Redesigning a minibinder for a ClpX-type zinc-binding domain protein

The target is a ClpX-type zinc-binding (ZB) domain-containing protein from Phycisphaerae bacteria, and the sequence used here may be just one domain of it. The site combines an acidic N-terminal stretch, a patch of aromatic side chains and a charged loop near the C-terminus. The binder is an 80-residue minibinder. Every structure and binding outcome here is a computed prediction, not a measurement.

Target sequence: MNEENATPQDFLCDFCEACWGEDRPMVEGHRGSLICGRCLTLAFDALWNRGQGVPRPETEVCIMCLSPNDDPVWISPARDTARICKRCAKQSAVMLERDKDCGWKRPML

Starting binder: RTVEMTLAEAVEYLRTVDGVRATLEIDGDDERYTGEARLSKTGSKLLLFARDPDGRPRPFQYYADQLEAYPDQRFIADTN

In silico complex, binder last:
């Protein structure tokens, strides 16, 4: 089997396409989707702090959980096919705040 | 040569080496994910920069303090 190692540059945030790095922490969703800390800041702020989530289109799902729940979503301005629901944004924030490499904190009003 | 270990053992092994080529196996998933494994800068995460059998990038990251969540996974290191 011919196998070349993947590198960090092969792993892109699904919301903004920035590559993985030590200063760009990411949370992994179902089936390998990724949200970086910068996008998570925006999504959490919109969904939890400002109440600016939008209804999920019935034919589309949160790309982090892949579940057709009725939570509002944040849709990335950089990639309009990338959406994260309110519960996944909070779960991702809890996970990322525990990451000792990055010091990420959820945004506060 | 290869050595099979738990993810907890893999974290401890990776504290002693600067990266290793490894394969991840998960019970109930017949795919194998192979790539370079190492710890993050502070050692708080096990990182595997793998590819699936089709050659597509598939990242894995495991927090070293949450490894009890993954009893169904095996780490197979190439210790040469």
């Amino acid at each position: 089997m011919n196998e070349e190692n993947a590198t960090p540059q092969d792993f892109l945030c699904d919301f903004c396409e920035a590559c993985w790095g030590e200063d760009r922490p990411m949370v992994e969703g179902h089936r390998g989707s990724l949200i970086c800390g910068r996008c998570l800041t925006l999504a959490f702020d919109a969904l939890w702090n400002r109440g600016q989530g939008v209804p999920r289109p019935e034919t589309e799902v949160c790309i982090m959980c892949l579940s057709p729940n009725d939570d509002p979503v944040w849709i990335s301005p950089a990639r309009d096919t990338a959406r994260i629901c309110k519960r996944c944004a909070k779960q991702s924030a809890v996970m990322l705040e525990r990451d000792k490499d990055c010091g990420w904190k959820r945004p506060m009003l | 040569r290869t050595v099979e270990m738990t993810l907890a053992e893999a974290v401890e092994y990776l504290r002693t080496v600067d990266g290793v080529r490894a394969t991840l196996e998960i019970d109930g998933d017949d795919e194998r994910y192979t790539g370079e494994a190492r710890l993050s800068k502070t050692g708080s995460k096990l990182l595997l920069f793998a590819r699936d059998p089709d050659g597509r990038p598939r990242p894995f990251q495991y927090y070293a303090d949450q490894l009890e969540a993954y009893p169904d996974q095996r780490f197979i290191a190439d210790t040469n």

At the start, the binder's fourth and fifth strands cover the target's aromatic F11 and W20, while the loop leading into the fourth strand meets the target's K100 and D101. Each mutant makes one swap in the template, meaning the best binder so far.

1. T42->S trims a methyl group from a loop threonine that rests against the target's D101 and hydrogen-bonds to it through backbone and side chain. Once it is introduced, the binder is predicted to be neither tighter nor weaker, so the template keeps threonine. Serine preserves the hydrogen bonds and gives up the packing, which suggests that the methyl adds little.

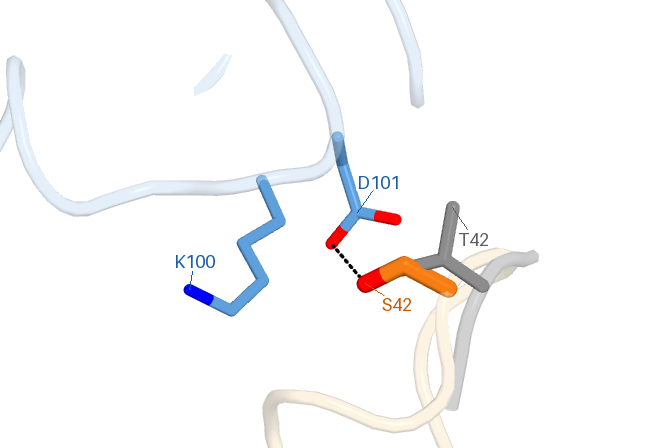
T42->S beside the target's K100 and D101, with the old side chain in gray, the new one in orange and target residues in blue. Dashes in these pictures mark polar contacts in a single prediction; only those that persist from model to model count as bonds in the text.

2. F49->I replaces a fourth-strand ring that nestles against the target's P8, F11 and W20. Swapped into the template, it impairs predicted binding and is dropped. The mutant has no reliable placement on the target, so its contacts are unknown. Isoleucine is still hydrophobic, but its branch right next to the backbone may be a poor shape for this patch.

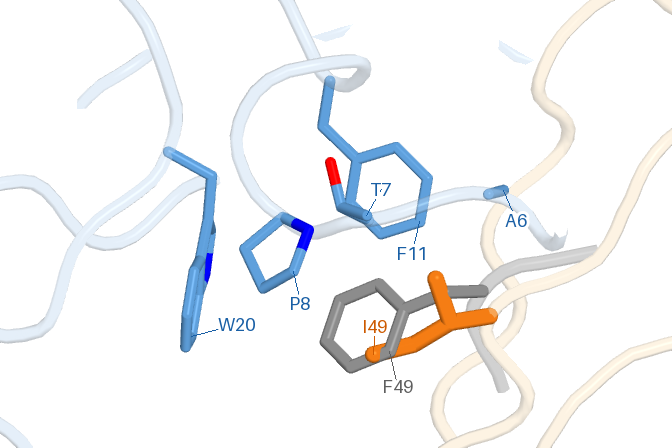
F49->I with the target's A6, T7, P8, F11 and W20.

3. Q61->K puts a positive charge on the fifth strand, where glutamine hydrogen-bonds to the backbone of the target's M26. Against the template, the prediction is weaker binding, and glutamine stays. The modelled complex is too uncertain to read, but lysine may be a poor substitute for an amide that pairs with the target's backbone.

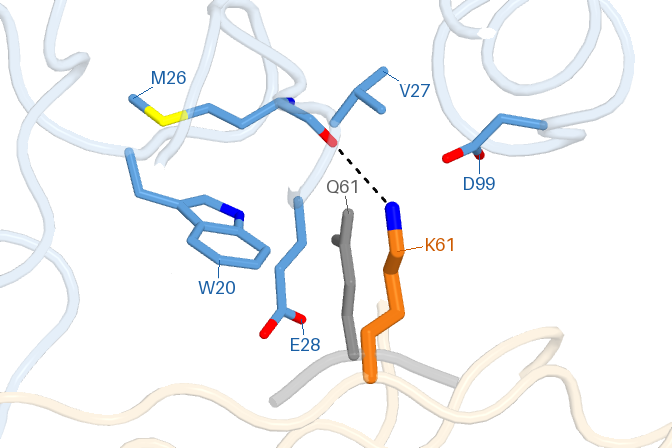
Q61->K among the target's W20, M26, V27, E28 and D99.

4. K41->P changes a loop lysine that only grazes the target's E22 and D101. Our calculations indicate that the swap favors complex formation, and this mutant becomes the template. Proline brushes the same residues just as lightly, so contacts do not explain the gain. Its ring may stiffen the loop in a shape that presents the neighboring side chains to D101.

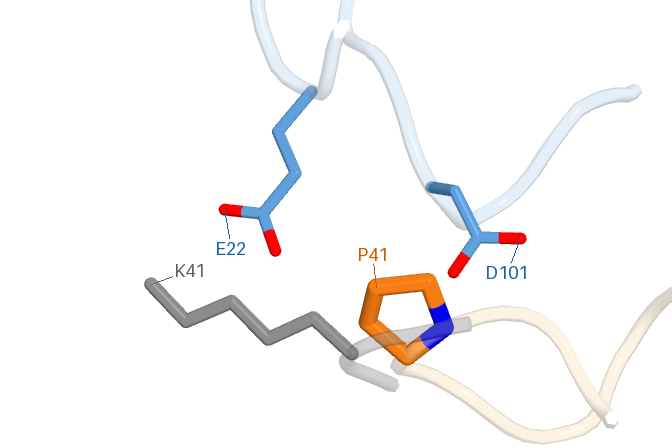
K41->P near the target's E22 and D101.

5. S40->N replaces a loop hydroxyl that hydrogen-bonds to the target's D101 with a larger amide. Judged against the template, it confers greatly diminished predicted binding and is discarded. No trustworthy bound arrangement emerges. Possibly the spacing here suits a short hydroxyl and leaves asparagine too little room.

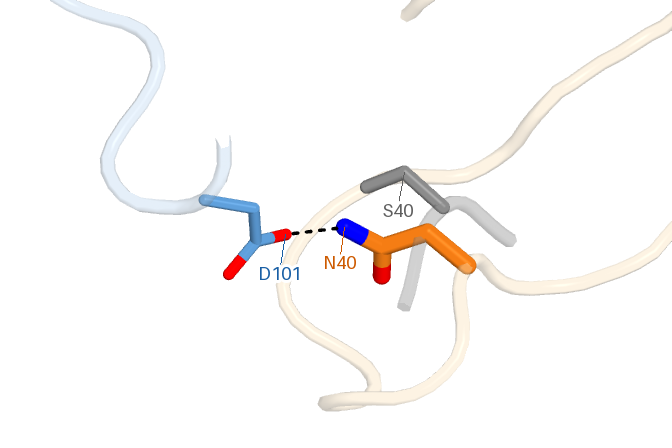
S40->N next to the target's D101.

6. F49->L exchanges the ring lying against the target's P8, F11 and W20 for an aliphatic side chain. With leucine in place, the binder is predicted to become tighter, and the swap joins K41->P in the template. L49 keeps those partners and adds the target's A6 and T7, although the binder's K45 loses its salt bridge to D101. Leucine branches one carbon farther out than isoleucine, so shape seems to matter more here than aromaticity.

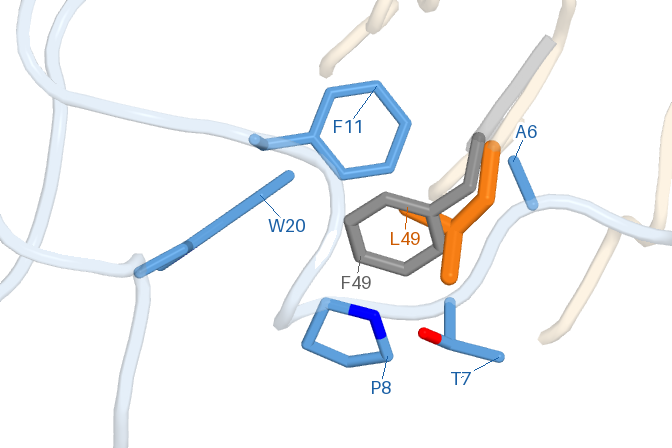
F49->L with the target's A6, T7, P8, F11 and W20.

7. S44->G removes a loop side chain that leans on the target's K100 and hydrogen-bonds to D101. Placed in the template, it impairs modelled binding, so serine stays. Glycine makes no lasting contact. The binder's K45 also stops packing against D101, and its Y63 trades a hydrogen bond to the target's D99 for one to the M95 backbone. The missing hydroxyl and a floppier loop could both contribute.

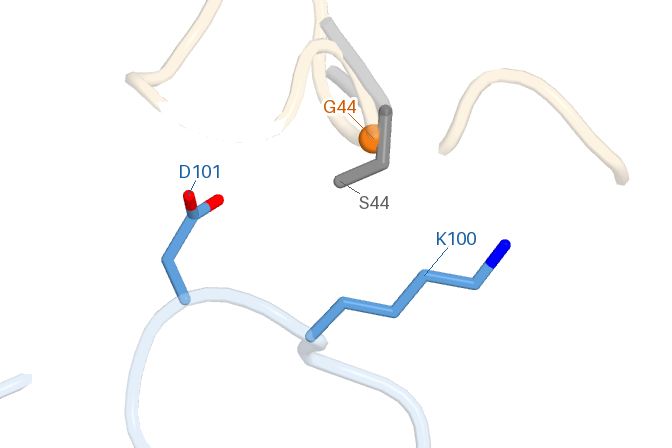
S44->G beside the target's K100 and D101.

8. P41->Y puts a large aromatic group where proline just skims the target's D101. Compared with the template, it is predicted to be weaker, and proline remains. Tyrosine hardly touches D101 either. Elsewhere, the binder's K45 regains its salt bridge to D101 and L49 loses the target's T7. Direct contacts explain little, but the result fits the idea that proline helps by restraining the loop.

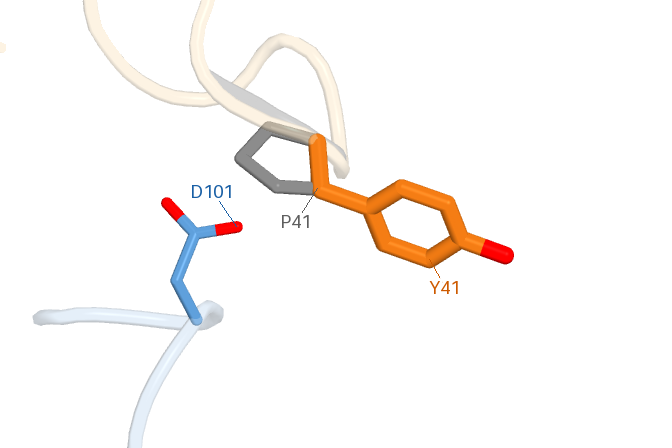
P41->Y near the target's D101.

9. K45->M takes the charge off a fourth-strand residue that lies against the target's D99 and D101 and forms a salt bridge with D99. The calculations indicate that this strongly disfavors complex formation, so lysine is kept. The mutant cannot be placed with confidence. Since methionine is similarly long and flexible, the positive charge is probably what this acidic loop needs.

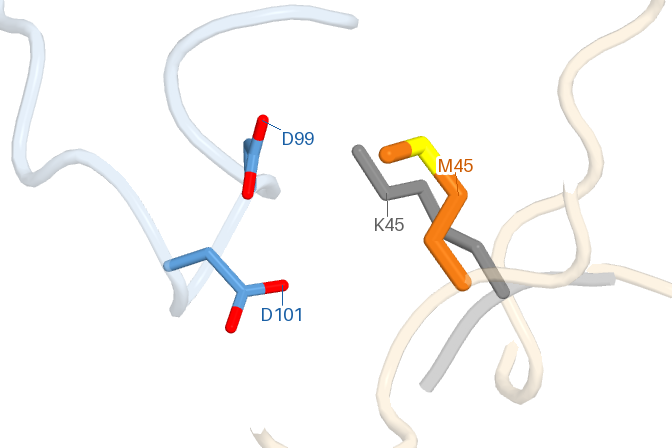
K45->M with the target's D99 and D101.

10. T42->K brings a long, positive side chain to the position where threonine touches and hydrogen-bonds to the target's D101. Judged against the template, it confers diminished predicted binding and is set aside. Lysine retains the packing and the backbone hydrogen bond, and adds a bond to the backbone of the target's K100, but the side-chain bond to D101 is gone. A well-placed hydroxyl appears to be worth more here than an opposite charge.

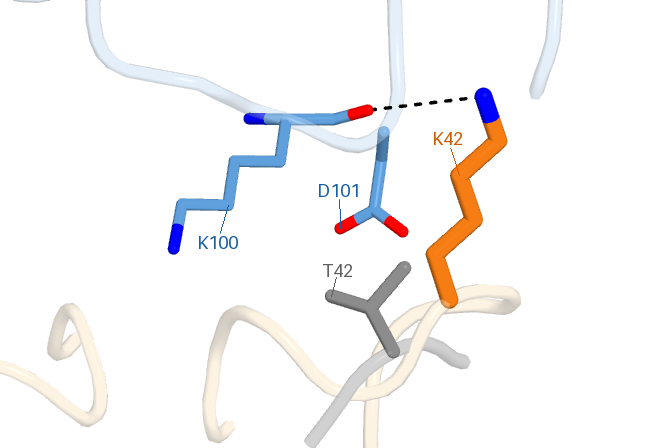
T42->K beside the target's K100 and D101.

11. Q61->L replaces a glutamine that, in the current template, sits against the target's W20 and E28, hydrogen-bonds to the M26 backbone and uses its own backbone to bond to E28. Once leucine is introduced, the binder is expected to be far weaker, and the template stands. Only the backbone bond to E28 survives at this position. The binder's L49 also loses W20, while K45 trades packing against the target's D101 for a salt bridge. The amide may help seat the whole sheet.

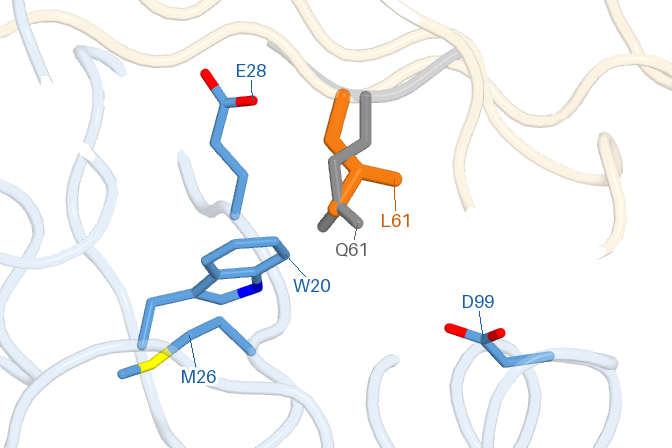
Q61->L among the target's W20, M26, E28 and D99.

12. D65->P alters a loop aspartate with no persistent target contact. Swapped into the template, it impairs computed binding and is not kept. Proline makes no steady contact either, yet the binder's K45 and L49 lose their packing against the target's D101 and T7, respectively, and Y63 loses its hydrogen bond to D99. The effect looks indirect, perhaps from backbone strain just past the fifth strand.

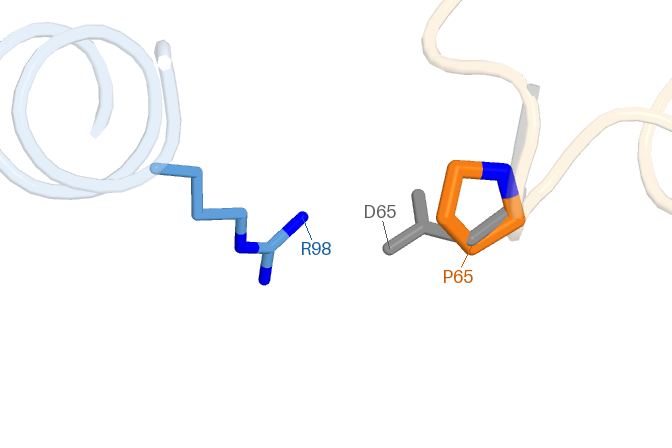
D65->P with the target's R98.

13. T42->D substitutes a carboxylate for the hydroxyl that hydrogen-bonds to the target's D101. Versus the template, predicted binding is much weaker, so threonine stays. There is no dependable model of the new contacts. The likely trouble is that aspartate removes a hydrogen-bond donor and sets one negative charge beside another.

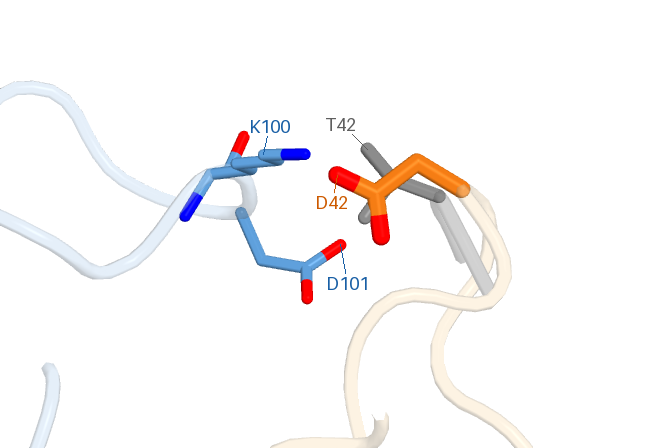
T42->D, laid onto the earlier design's pose, beside the target's K100 and D101.

14. R58->L replaces a fifth-strand arginine that lies along the target's R31 and G32. Our calculations indicate that the swap heavily disfavors complex formation, and it is dropped. How the mutant would sit is unclear, and so is the cause. Arginine formed a salt bridge with the target's E28 in the starting design, so its charge or reach may matter, though the current template lacks that bridge.

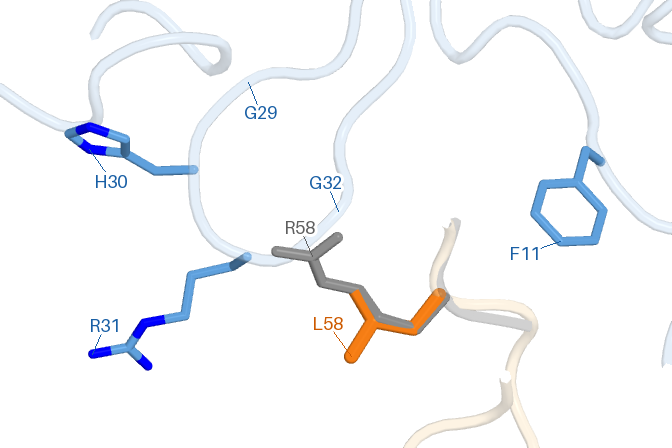
R58->L near the target's F11, G29, H30, R31 and G32.

15. P59->K puts a charged side chain on the fifth strand, where proline meets the target's F11, W20 and L34. Judged against the template, it confers poorer modelled binding and is not carried forward. Lysine still touches F11 and W20 but not L34, and the binder's Q61 loses its hydrogen bonds to the target's M26 and E28. Accommodating a charge in this hydrophobic patch may pull the strand out of position.

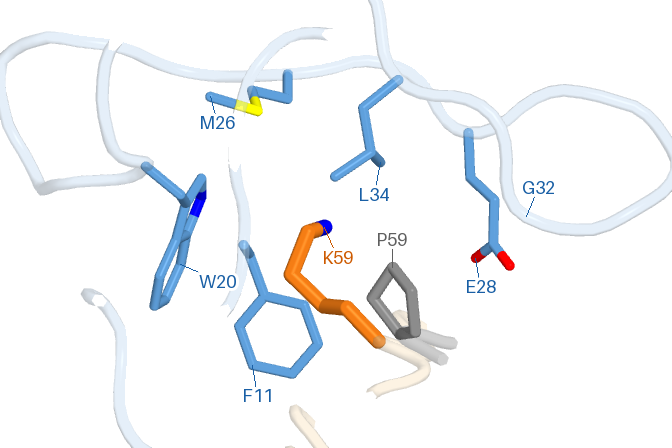
P59->K among the target's F11, W20, M26, E28, G32 and L34.

16. Q61->V puts a short, branched side chain in place of the glutamine that contacts the target's W20, M26 and E28. Once valine is in, the binder is predicted to be weaker, so glutamine remains. Valine keeps only the backbone bond to E28. The binder's E36 picks up the target's N5, K45 exchanges packing for a salt bridge with D101, and Y63 loses its bond to D99. Lysine, leucine and valine all lack glutamine's amide, the likely common cause.

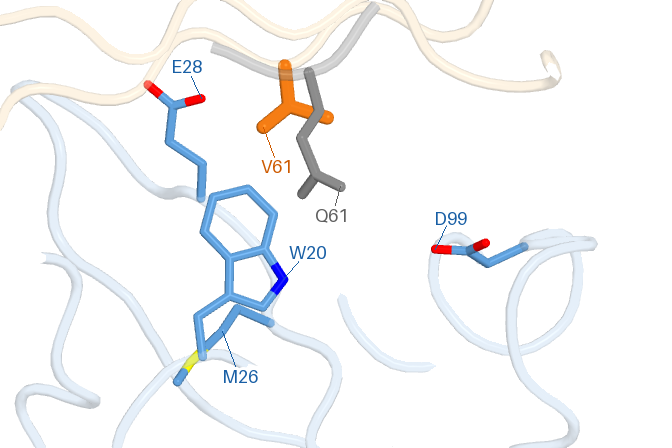
Q61->V among the target's W20, M26, E28 and D99.

17. Y63->L removes a fifth-strand tyrosine that rests on the target's M95 and D99 and hydrogen-bonds to D99. Introduced into the template, it impairs predicted binding and is left behind. Leucine reaches only M95, and the binder's K45 and L49 lose packing against the target's D101 and T7, respectively. Tyrosine probably suits this mixed surface by offering a ring to methionine and a hydroxyl to aspartate.

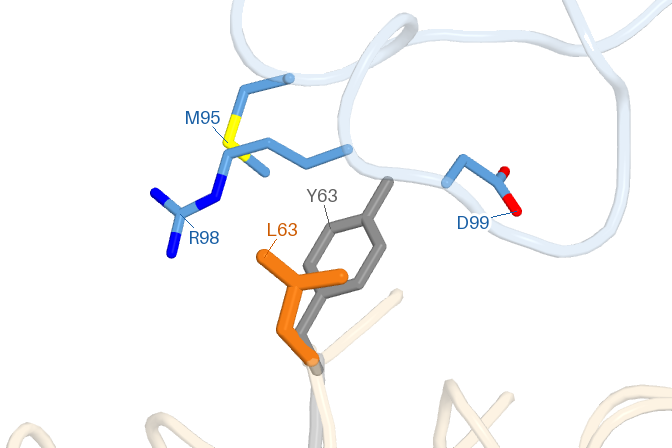
Y63->L with the target's M95, R98 and D99.

18. P59->L sets a larger hydrophobic side chain where proline touches the target's F11, W20 and L34. Against the template, predicted binding is far stronger, and this mutant takes over. Leucine holds on to F11 and W20 but loses L34, and the binder's L49 loses the target's A6, so the contacts alone do not account for the gain. Leucine may fit the aromatic rings more snugly, or allow a more regular strand, without the charge that lysine brings.

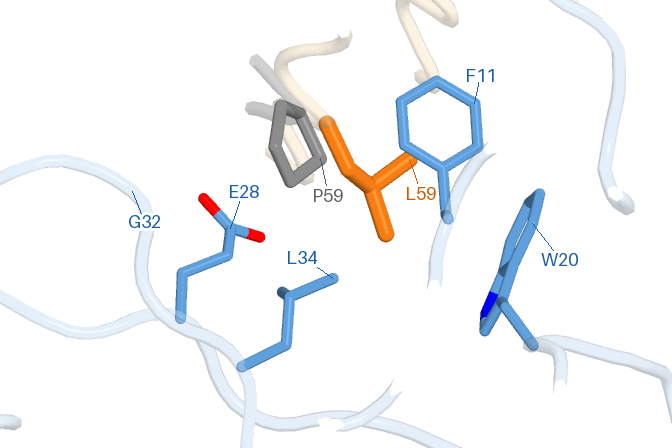
P59->L among the target's F11, W20, E28, G32 and L34.

The best design overall is K41->P/F49->L/P59->L. It is predicted to bind far better than the starting binder, and its interface is modelled with confidence.

Final binder: RTVEMTLAEAVEYLRTVDGVRATLEIDGDDERYTGEARLSPTGSKLLLLARDPDGRPRLFQYYADQLEAYPDQRFIADTN

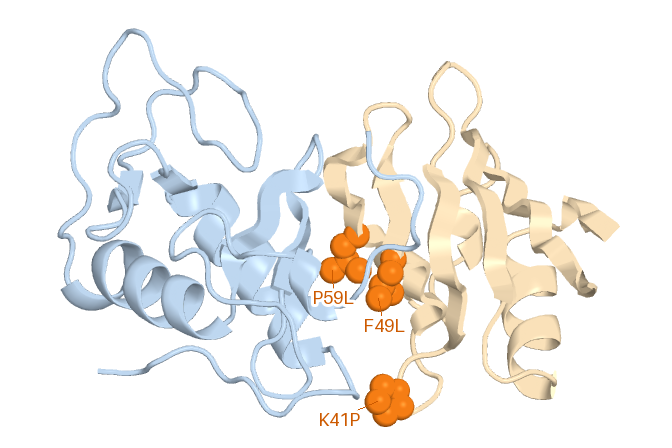
The final complex, with the target in pale blue, the binder in pale orange and the side chains from K41->P/F49->L/P59->L as orange spheres.

So what does this target want? Over its F11 and W20, the predictions favor well-shaped hydrophobic side chains, with leucine at binder positions 49 and 59. Isoleucine at 49 and lysine at 59 are disfavored. Next door, they favor glutamine at 61, to hydrogen-bond with the target's M26 backbone and E28, and arginine over leucine at 58. The binder's R21, L47, R51 and P57 also contact the target, but no mutant tests them.

Around the target's acidic D99 and D101, the predictions favor small hydroxyl side chains at binder positions 40, 42 and 44, lysine at 45 and tyrosine at 63. Proline is preferred at 41, probably because it steadies the loop, but is disfavored at 65. The costliest changes modelled in this region, and the ones most worth avoiding, are enlarging S40 to asparagine, placing a negative charge at 42 and removing the positive charge at 45.